# Fitting a minibinder to a DUF5680 domain

A single tryptophan sits among the strands of our site, which also takes in helical and loop residues. The target is a DUF5680 domain-containing protein from the Rhizobium/Agrobacterium group, and the binder has 94 residues. Nothing here comes from the lab: the structures are computed, and so is every outcome.

Target: MDALLDFIVEAKSKTYVGDNVPSAACRPASHDIAYERGAWRYLDSYFGGTDFLGQEVVWWKGEPVWAMNYYGRVLCPTSSTRS

Starting binder: MLKVKVRRERRRINGKDVVILYIKIYDPETGFEEVGVLVYPASIEVKDIKAYIENGLLIISIESEEFYIPLLFNNNEFKKYKEVELEVEDEEEQ

Backbone model:
């Protein structure tokens, strides 16, 4: 492990496709989404809309074992009937 | 030499078609490893993937017509490198 990779994919799947339960913001006005299973914990914490900046972190037994920073920008305004 | 291998896997999760983009960052000479994962709707066509070192940071940028997302990996180990080799494979997981 790829147990880490399996958990990251599981966490993203649960936050992408289900009714994510928003977590309490860990920073003022951030958007936080958390997921946990056993000793694994995942957090995605971000700001913004069209331009966005965020971080994803995974912990195992309370120790941070993975983090990925991201910045995103919507390039094409969507006007299609697709959502 | 620091290497990045990118692999795509198409999956159906909860009724949605998605692509899982697996990123492996490694140096086979030292045993260093790091990972990244991006998940996006399969309807999105990724046009370009780039990997480079800038100011001691590894940047892996993902671009489509809909978005541009640089992923930033802040690990002090990357300060040892000036370059990185990128390999993109398994894009035809059907």
């Amino acid at each position: 492990m790829d147990a880490l990779l399996d958990f990251i994919v599981e966490a993203k799947s649960k936050t992408y496709v289900g009714d994510n339960v928003p977590s309490a913001a860990c920073r003022p006005a951030s958007h936080d989404i958390a997921y946990e299973r056993g000793a694994w914990r995942y957090l995605d914490s971000y700001f913004g809309g069209t331009d966005f900046l965020g971080q994803e972190v995974v912990w195992w037994k309370g120790e941070p074992v993975w983090a990925m920073n991201y910045y995103g920008r919507v390039l094409c305004p969507t006007s299609s009937t697709r959502s | 030499m620091l290497k990045v291998k990118v692999r795509r896997e198409r999956r159906r999760i909860n009724g949605k078609d998605v692509v899982i983009l697996y990123i492996k960052i490694y140096d086979p000479e030292t045993g260093f490893e790091e990972v990244g994962v991006l998940v996006y709707p399969a309807s999105i066509e990724v046009k370009d993937i780039k990997a480079y070192i800038e100011n001691g940071l590894l940047i892996i940028s993902i671009e489509s017509e809909e978005f541009y997302i640089p992923l930033l990996f802040n690990n002090n180990e990357f300060k040892k490198y000036k370059e990185v080799e990128l390999e993109v494979e398994d894009e035809e997981e059907q």

The binder's third strand meets that tryptophan, target Trp66, and the helical residues Leu5, Ile8, Val9 and Lys12. Its sixth strand forms backbone hydrogen bonds with target Asn69, Tyr71 and Arg73. Mutations are always in the binder, and each mutant is built on the best design so far, called the reference.

## 1. E34N, S64E, F67L

Problem. Binder Glu34 grazes target Trp66, Ser64 in a loop grazes Leu75, and Phe67 lies lightly against Arg73 to Leu75. Is it correct to say that this mutant outperforms the reference?

Solution. Incorrect; it is predicted to underperform. The model cannot place it reliably, so no contact explains the loss.

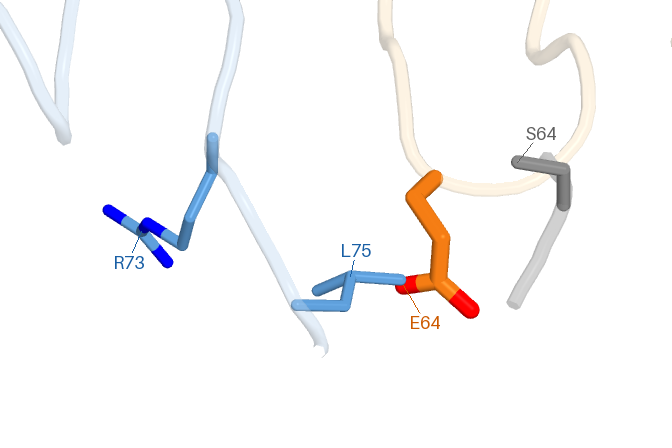
S64E near target Arg73 and Leu75, laid onto the reference pose, with the old side chain gray, the new one orange and target residues blue. Here and below, any dashes link polar atoms that lie close in one sampled model; the text counts only contacts that most of the models share.

## 2. E34W, V35Y

Problem. On the third strand, binder Glu34 brushes target Trp66, while Val35 rests on Leu5 and hydrogen bonds to Trp66 through its backbone. Should we expect two aromatics here to keep, gain or lose binding?

Solution. Likely to keep it. The pose is uncertain, so we cannot say that either ring finds a home.

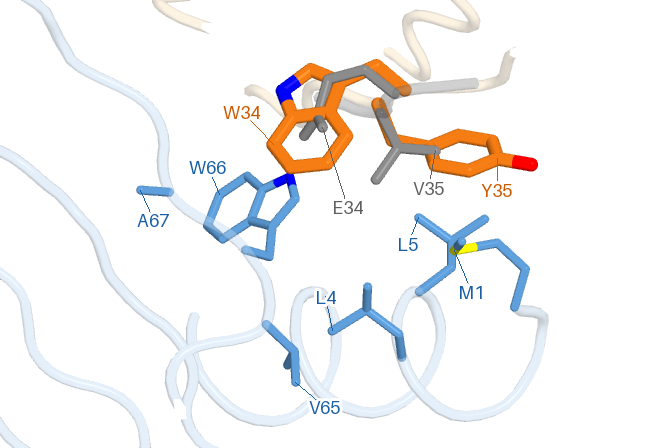
V35Y and E34W near target Leu5 and Trp66.

## 3. V37W, S64I

Problem. Binder Val37 nestles against target Ile8, Val9 and Lys12, and Ser64 skims Leu75. If we enlarge both, does binding go down?

Solution. Yes, predicted binding drops, and no dependable pose emerges. Tryptophan may be too large for the space against the helix, though S64I could also contribute.

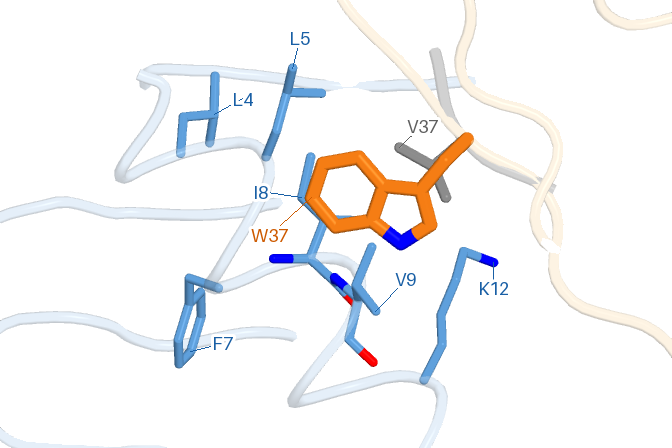
V37W beside target Ile8, Val9 and Lys12, laid onto the reference pose.

## 4. R11K, F67Y, I69S

Problem. Binder Arg11 grazes target Val9, Phe67 brushes Arg73 to Leu75, and Ile69 leans on Phe52. Does this mutant outperform the reference?

Solution. No; predicted performance is on par. Serine gives up a hydrophobic side chain at no evident net cost, but the placement is too doubtful to interpret.

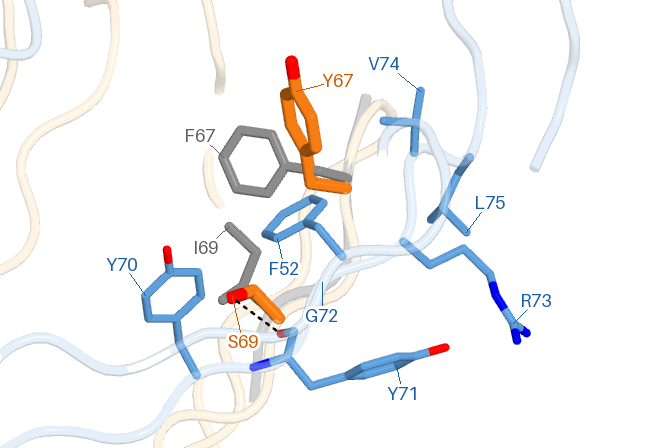
F67Y and I69S near target Phe52 and Tyr70 to Leu75.

## 5. V37W, Y40W, F67Y

Problem. Binder Val37 sits against the target helix, Tyr40 has no lasting contact, and Phe67 skims Arg73 to Leu75. Will the mutant keep, gain or lose binding?

Solution. It is predicted to lose binding, with no trustworthy pose. V37W has now featured in two losses, while F67Y also appeared in a neutral mutant, so crowding at 37 is a reasonable suspicion.

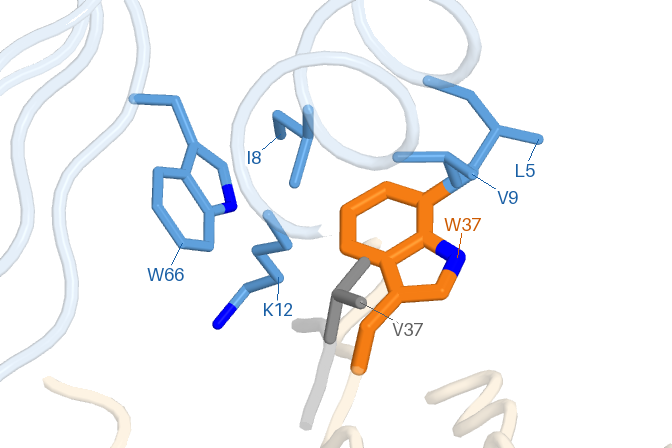
V37W among target Leu5, Ile8, Val9, Lys12 and Trp66.

## 6. E63I, E66Y

Problem. Binder Glu63 grazes target Leu75, and Glu66, in a loop, pairs with the Leu75 backbone. If we replace both acids, does binding go down?

Solution. No, it holds steady in the prediction. Ile63 makes no lasting contact, while Tyr66 keeps the backbone bond and rests on target Cys76. A main-chain bond can survive a very different side chain, which probably explains the tolerance.

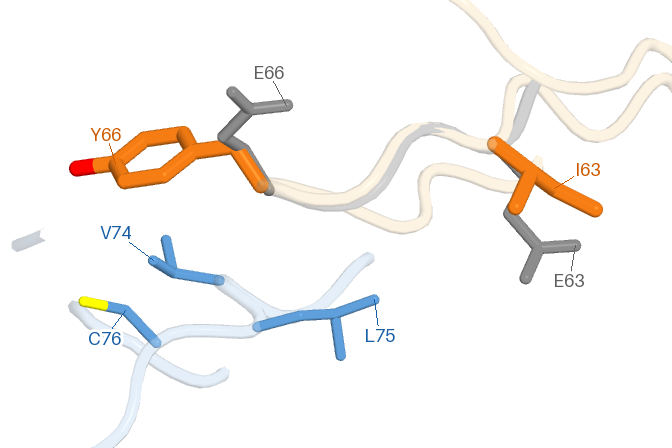
E66Y and E63I near target Val74, Leu75 and Cys76.

## 7. N14I, L71F

Problem. Binder Asn14, in a loop, brushes target Val17, and Leu71, on the sixth strand, lies against Met68. Is it correct that this more hydrophobic mutant beats the reference?

Solution. Incorrect; it is predicted to do worse. Phenylalanine often sits well beside methionine, but without a reliable pose we cannot tell which mutation hurts.

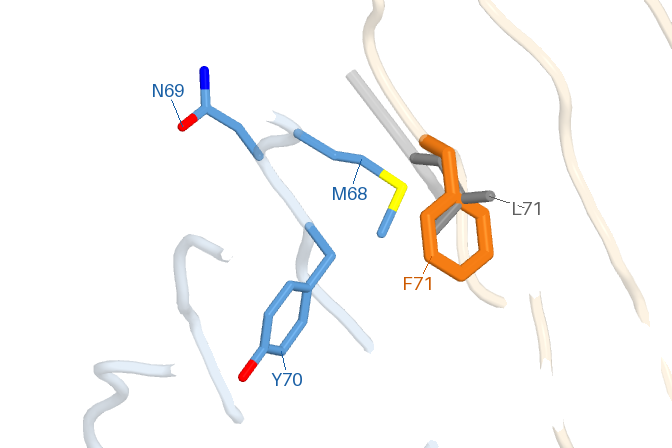
L71F beside target Met68, Asn69 and Tyr70.

## 8. V39L, Y68I

Problem. Binder Val39 touches target Lys12, and Tyr68 pairs with the Arg73 backbone while resting on Leu75. Do we expect binding to be kept, gained or lost?

Solution. Kept, by prediction. Leu39 reaches target Val17 as well as Lys12, and Ile68 preserves both of tyrosine's interactions. The ring at 68 appears dispensable.

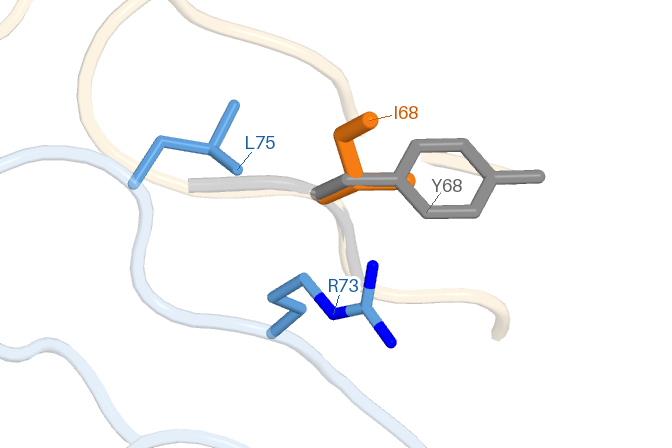
Y68I beside target Arg73 and Leu75.

## 9. V35A, E63L

Problem. Binder Val35 contacts target Leu5 and bonds through its backbone to Trp66, and Glu63 skims Leu75. If we introduce these mutations, does binding fall?

Solution. No, computed binding holds. Ala35 keeps both interactions and adds target Met1, while Leu63 remains marginal. Position 35 may matter more for its backbone than its bulk.

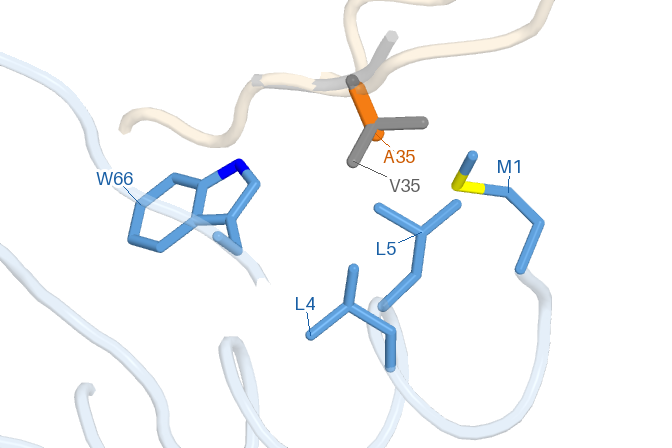
V35A near target Met1, Leu5 and Trp66.

## 10. Y40D, L72I

Problem. Binder Tyr40 makes no stable contact, while Leu72 pairs with the backbone of target Asn69. Does the mutant outperform the reference?

Solution. No, it is predicted to underperform, and its placement is unreliable. Branching next to the paired backbone or the new charge at 40 could be responsible; we cannot separate them.

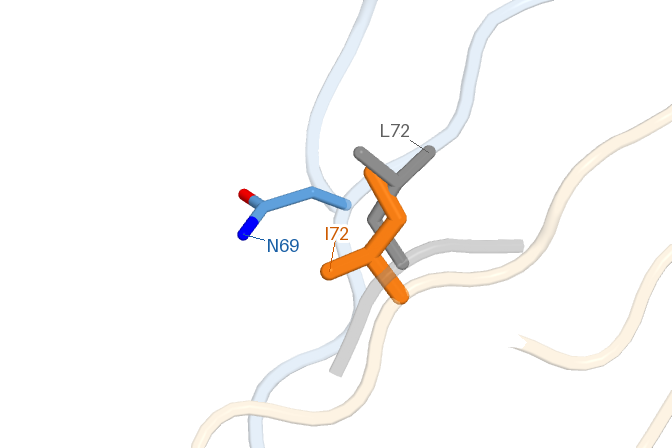
L72I beside target Asn69.

## 11. I13V, V39D, L71F

Problem. Binder Ile13, on the first strand, meets target Ser13 and Val17; Val39 meets Lys12, and Leu71 meets Met68. Is binding expected to be kept, gained or lost?

Solution. Likely lost, with no credible pose. Aspartate near lysine might suggest a salt bridge, but it forms strands poorly and removes a hydrophobic contact. L71F, present in an earlier loss, is another suspect.

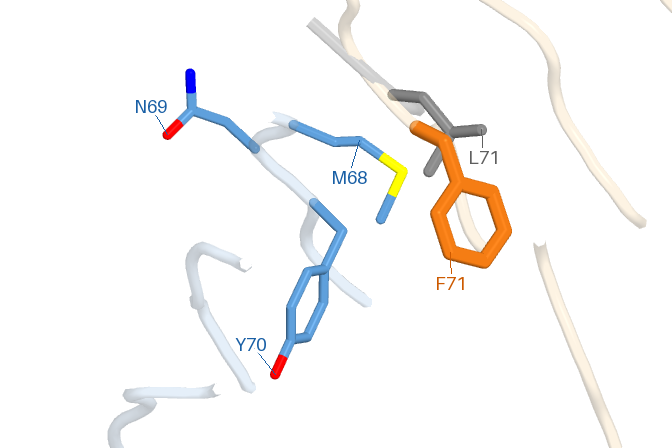
L71F near target Met68, Asn69 and Tyr70.

## 12. G36I, V37I

Problem. Binder Gly36 lies just within reach of target Trp66 and Met68, and Val37 fits against Ile8, Val9 and Lys12. If both become isoleucine, does binding go down?

Solution. Yes, the prediction drops. The pose is unresolved, but this stretch may have little spare room, consistent with both V37W mutants.

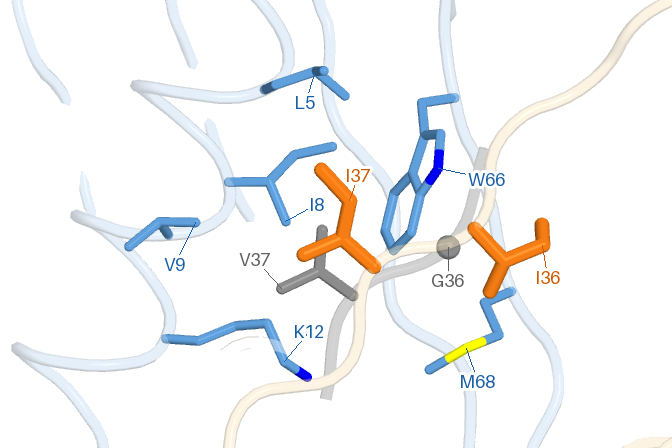
V37I and G36I near target Ile8, Val9, Lys12, Trp66 and Met68.

## 13. Y68E, P70N

Problem. On the sixth strand, binder Tyr68 pairs with the target Arg73 backbone and touches Leu75, while Pro70 pairs with and rests on Tyr71. Is it correct to say that this mutant outperforms the reference?

Solution. Correct; it is predicted to bind far better and becomes the reference. Glu68 keeps the old interactions, lies along Arg73 and forms a salt bridge with it. Asn70 retains proline's contacts, and binder Ile69 gains target Tyr70.

Charge pairing plausibly helps, since uncharged isoleucine at 68 brought no gain in mutant 8. Replacing proline also restores a backbone NH and may let the strand pair more regularly. Neither mutation is tested alone, so the credit stays with the pair.

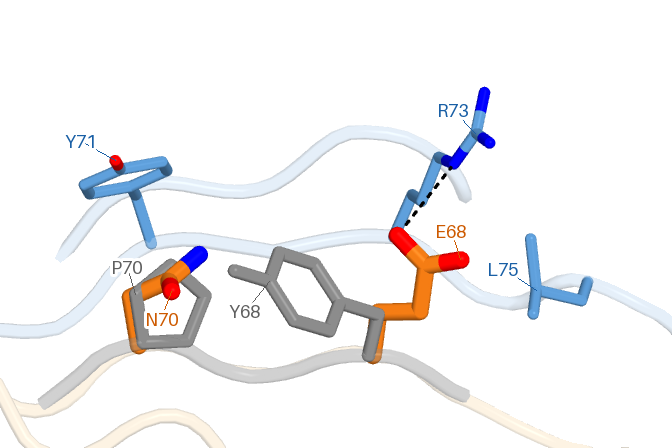
Y68E and P70N beside target Tyr71, Arg73 and Leu75.

## 14. E33F, E34I, V39P

Problem. In the new reference, binder Glu33 grazes target Met1, Glu34 hydrogen bonds to Trp66, and Val39 touches Lys12 and Tyr16. Will this mutant keep, gain or lose binding?

Solution. It is expected to lose binding. Phe33 settles on Met1, and the backbones of Pro39 and Val37 gain bonds to Tyr16 and Lys12, respectively. However, Ile34 cannot make glutamate's hydrogen bond, binder Ile20 leaves target Val9, and Val35 leaves Met1. Those losses, perhaps with proline distorting the strand, seem to outweigh the additions.

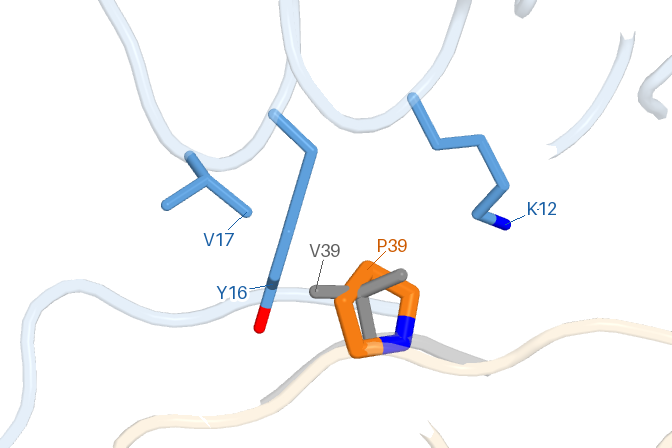
V39P near target Lys12, Tyr16 and Val17.

## 15. E65F, E66V, F67I

Problem. Binder Glu65 brushes target Leu75 and Cys76, Glu66 pairs with the Leu75 backbone, and Phe67 skims Arg73 to Leu75. If we mutate all three, does binding go down?

Solution. Yes, predicted binding falls sharply, and the pose shifts. Binder Val66 now pairs with target Tyr71, and Glu68 with Asn69 instead of Arg73. Phe65 lands on target Phe52 and Tyr70, and Ile67 on Met68 and Tyr70. The hydrophobic run probably draws the strand out of register, at the expense of the earlier pairing.

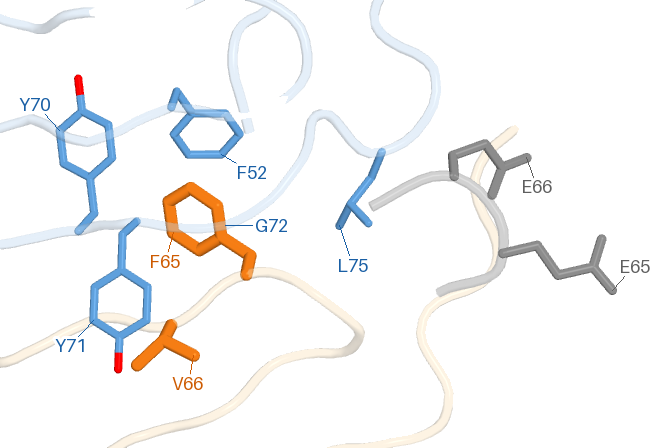
E66V and E65F near target Phe52, Tyr70 and Tyr71, with the old binder laid onto the new pose.

## 16. L57I, L58A, E63K

Problem. Binder Leu57, Leu58 and Glu63 lie on the fifth strand, and none holds a contact with the target in this reference. Does the mutant outperform it?

Solution. Yes, it is predicted to bind better, and it becomes the reference. The new residues make no lasting contact either, so contacts do not explain the gain. An effect on the binder's own fold or charge is possible.

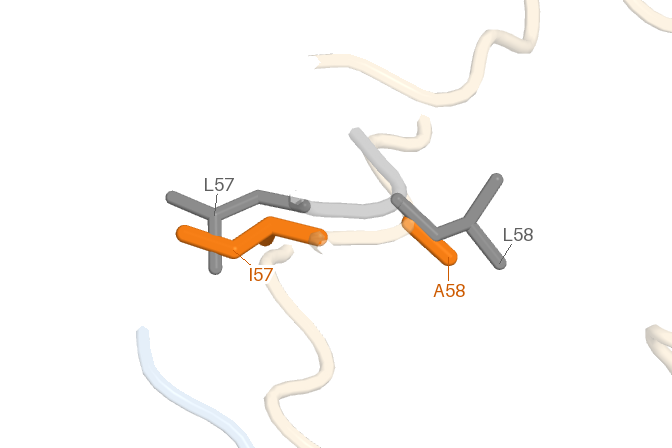
L57I and L58A, with no target residue close enough to draw.

## 17. S64M, F73I

Problem. Binder Ser64 grazes target Leu75, and Phe73 rests on Met68. Should we expect binding to be kept, gained or lost?

Solution. Likely lost. Met64 stays marginal, Ile73 still meets Met68, and binder Phe67 gains target Val74. But binder Lys16 leaves Val17, and Glu66 loses its backbone bond to Cys76. Isoleucine may cover methionine less well than a ring does, though every mutant replacing Ser64 has also fared worse.

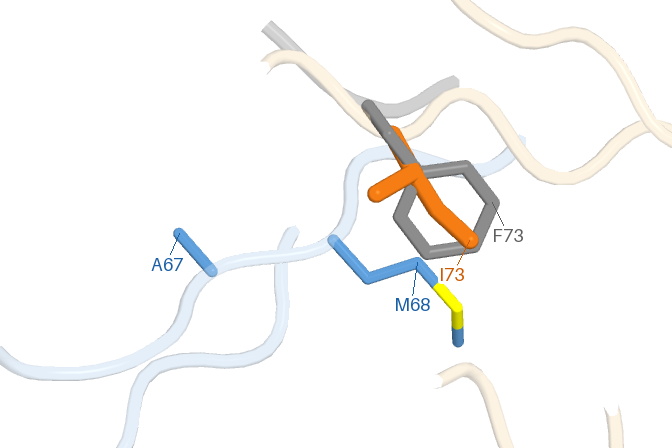
F73I beside target Ala67 and Met68.

## 18. N14D, L71Y

Problem. Binder Asn14 skims target Tyr16, Val17 and Asp19, and Leu71 lies against Met68. If we introduce these mutations, does binding go down?

Solution. No, it is predicted to hold steady, so the reference stays. Binder Asp14 settles against Val17, and Tyr71 keeps Met68 while adding target Tyr70 and a hydrogen bond to Lys12. Binder Glu34, Val37 and Pro41 also gain interactions, without net benefit. A ring apparently fits at 71, so bulk alone is unlikely to explain the L71F losses.

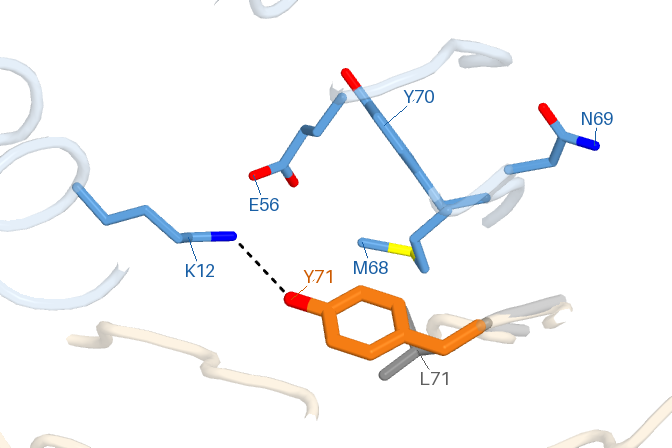
L71Y among target Lys12, Met68, Asn69 and Tyr70.

## What the target asks of a binder

The best design is mutant 16, carrying Y68E and P70N together with L57I, L58A and E63K. Its modelled interface is confident, and it is predicted to bind far better than the start.

Final binder: MLKVKVRRERRRINGKDVVILYIKIYDPETGFEEVGVLVYPASIEVKDIKAYIENGIAIISIKSEEFEINLLFNNNEFKKYKEVELEVEDEEEQ

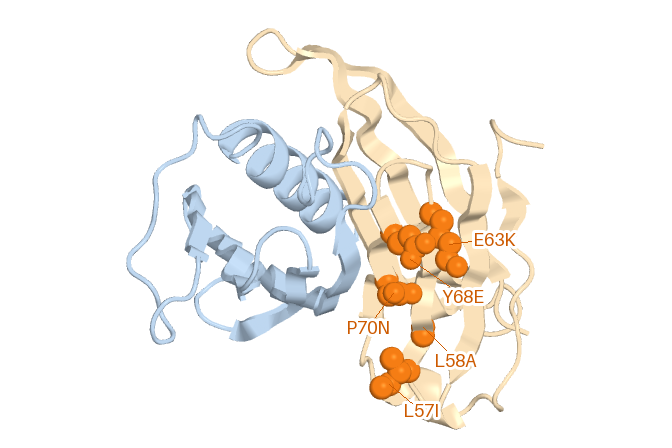
The final complex, with the target pale blue, the binder pale orange and the changed side chains as orange spheres.

The predictions favor a binder that pairs with the target's strand in one register: binder 66 with target Leu75 and Cys76, 68 with Arg73, 70 with Tyr71, and 72 with Asn69. Along it, they favor glutamate at 68, facing the arginine, together with asparagine in place of proline at 70. Between and beyond these pairings, hydrophobic side chains do the packing: binder Ile69 on target Phe52 and Tyr70, and Leu71 and Phe73 on Met68. Tyrosine is also tolerated at 71.

Against the helix, the predictions favor compact nonpolar residues: binder Val37 at target Ile8, Val9 and Lys12, and valine or leucine at 39. Binder Ile13, Val18, Ile20 and Tyr22 extend that surface, while position 35 supplies a backbone bond to target Trp66 and accepts varied side chains. The fifth-strand trio is worth keeping, although its benefit is unexplained.

The predictions disfavor, most strongly, a hydrophobic run at binder 65 to 67. They also count against added bulk at 36 and 37, aspartate or proline at 39, phenylalanine at 71 and replacing Ser64, though each of these is seen only alongside other mutations.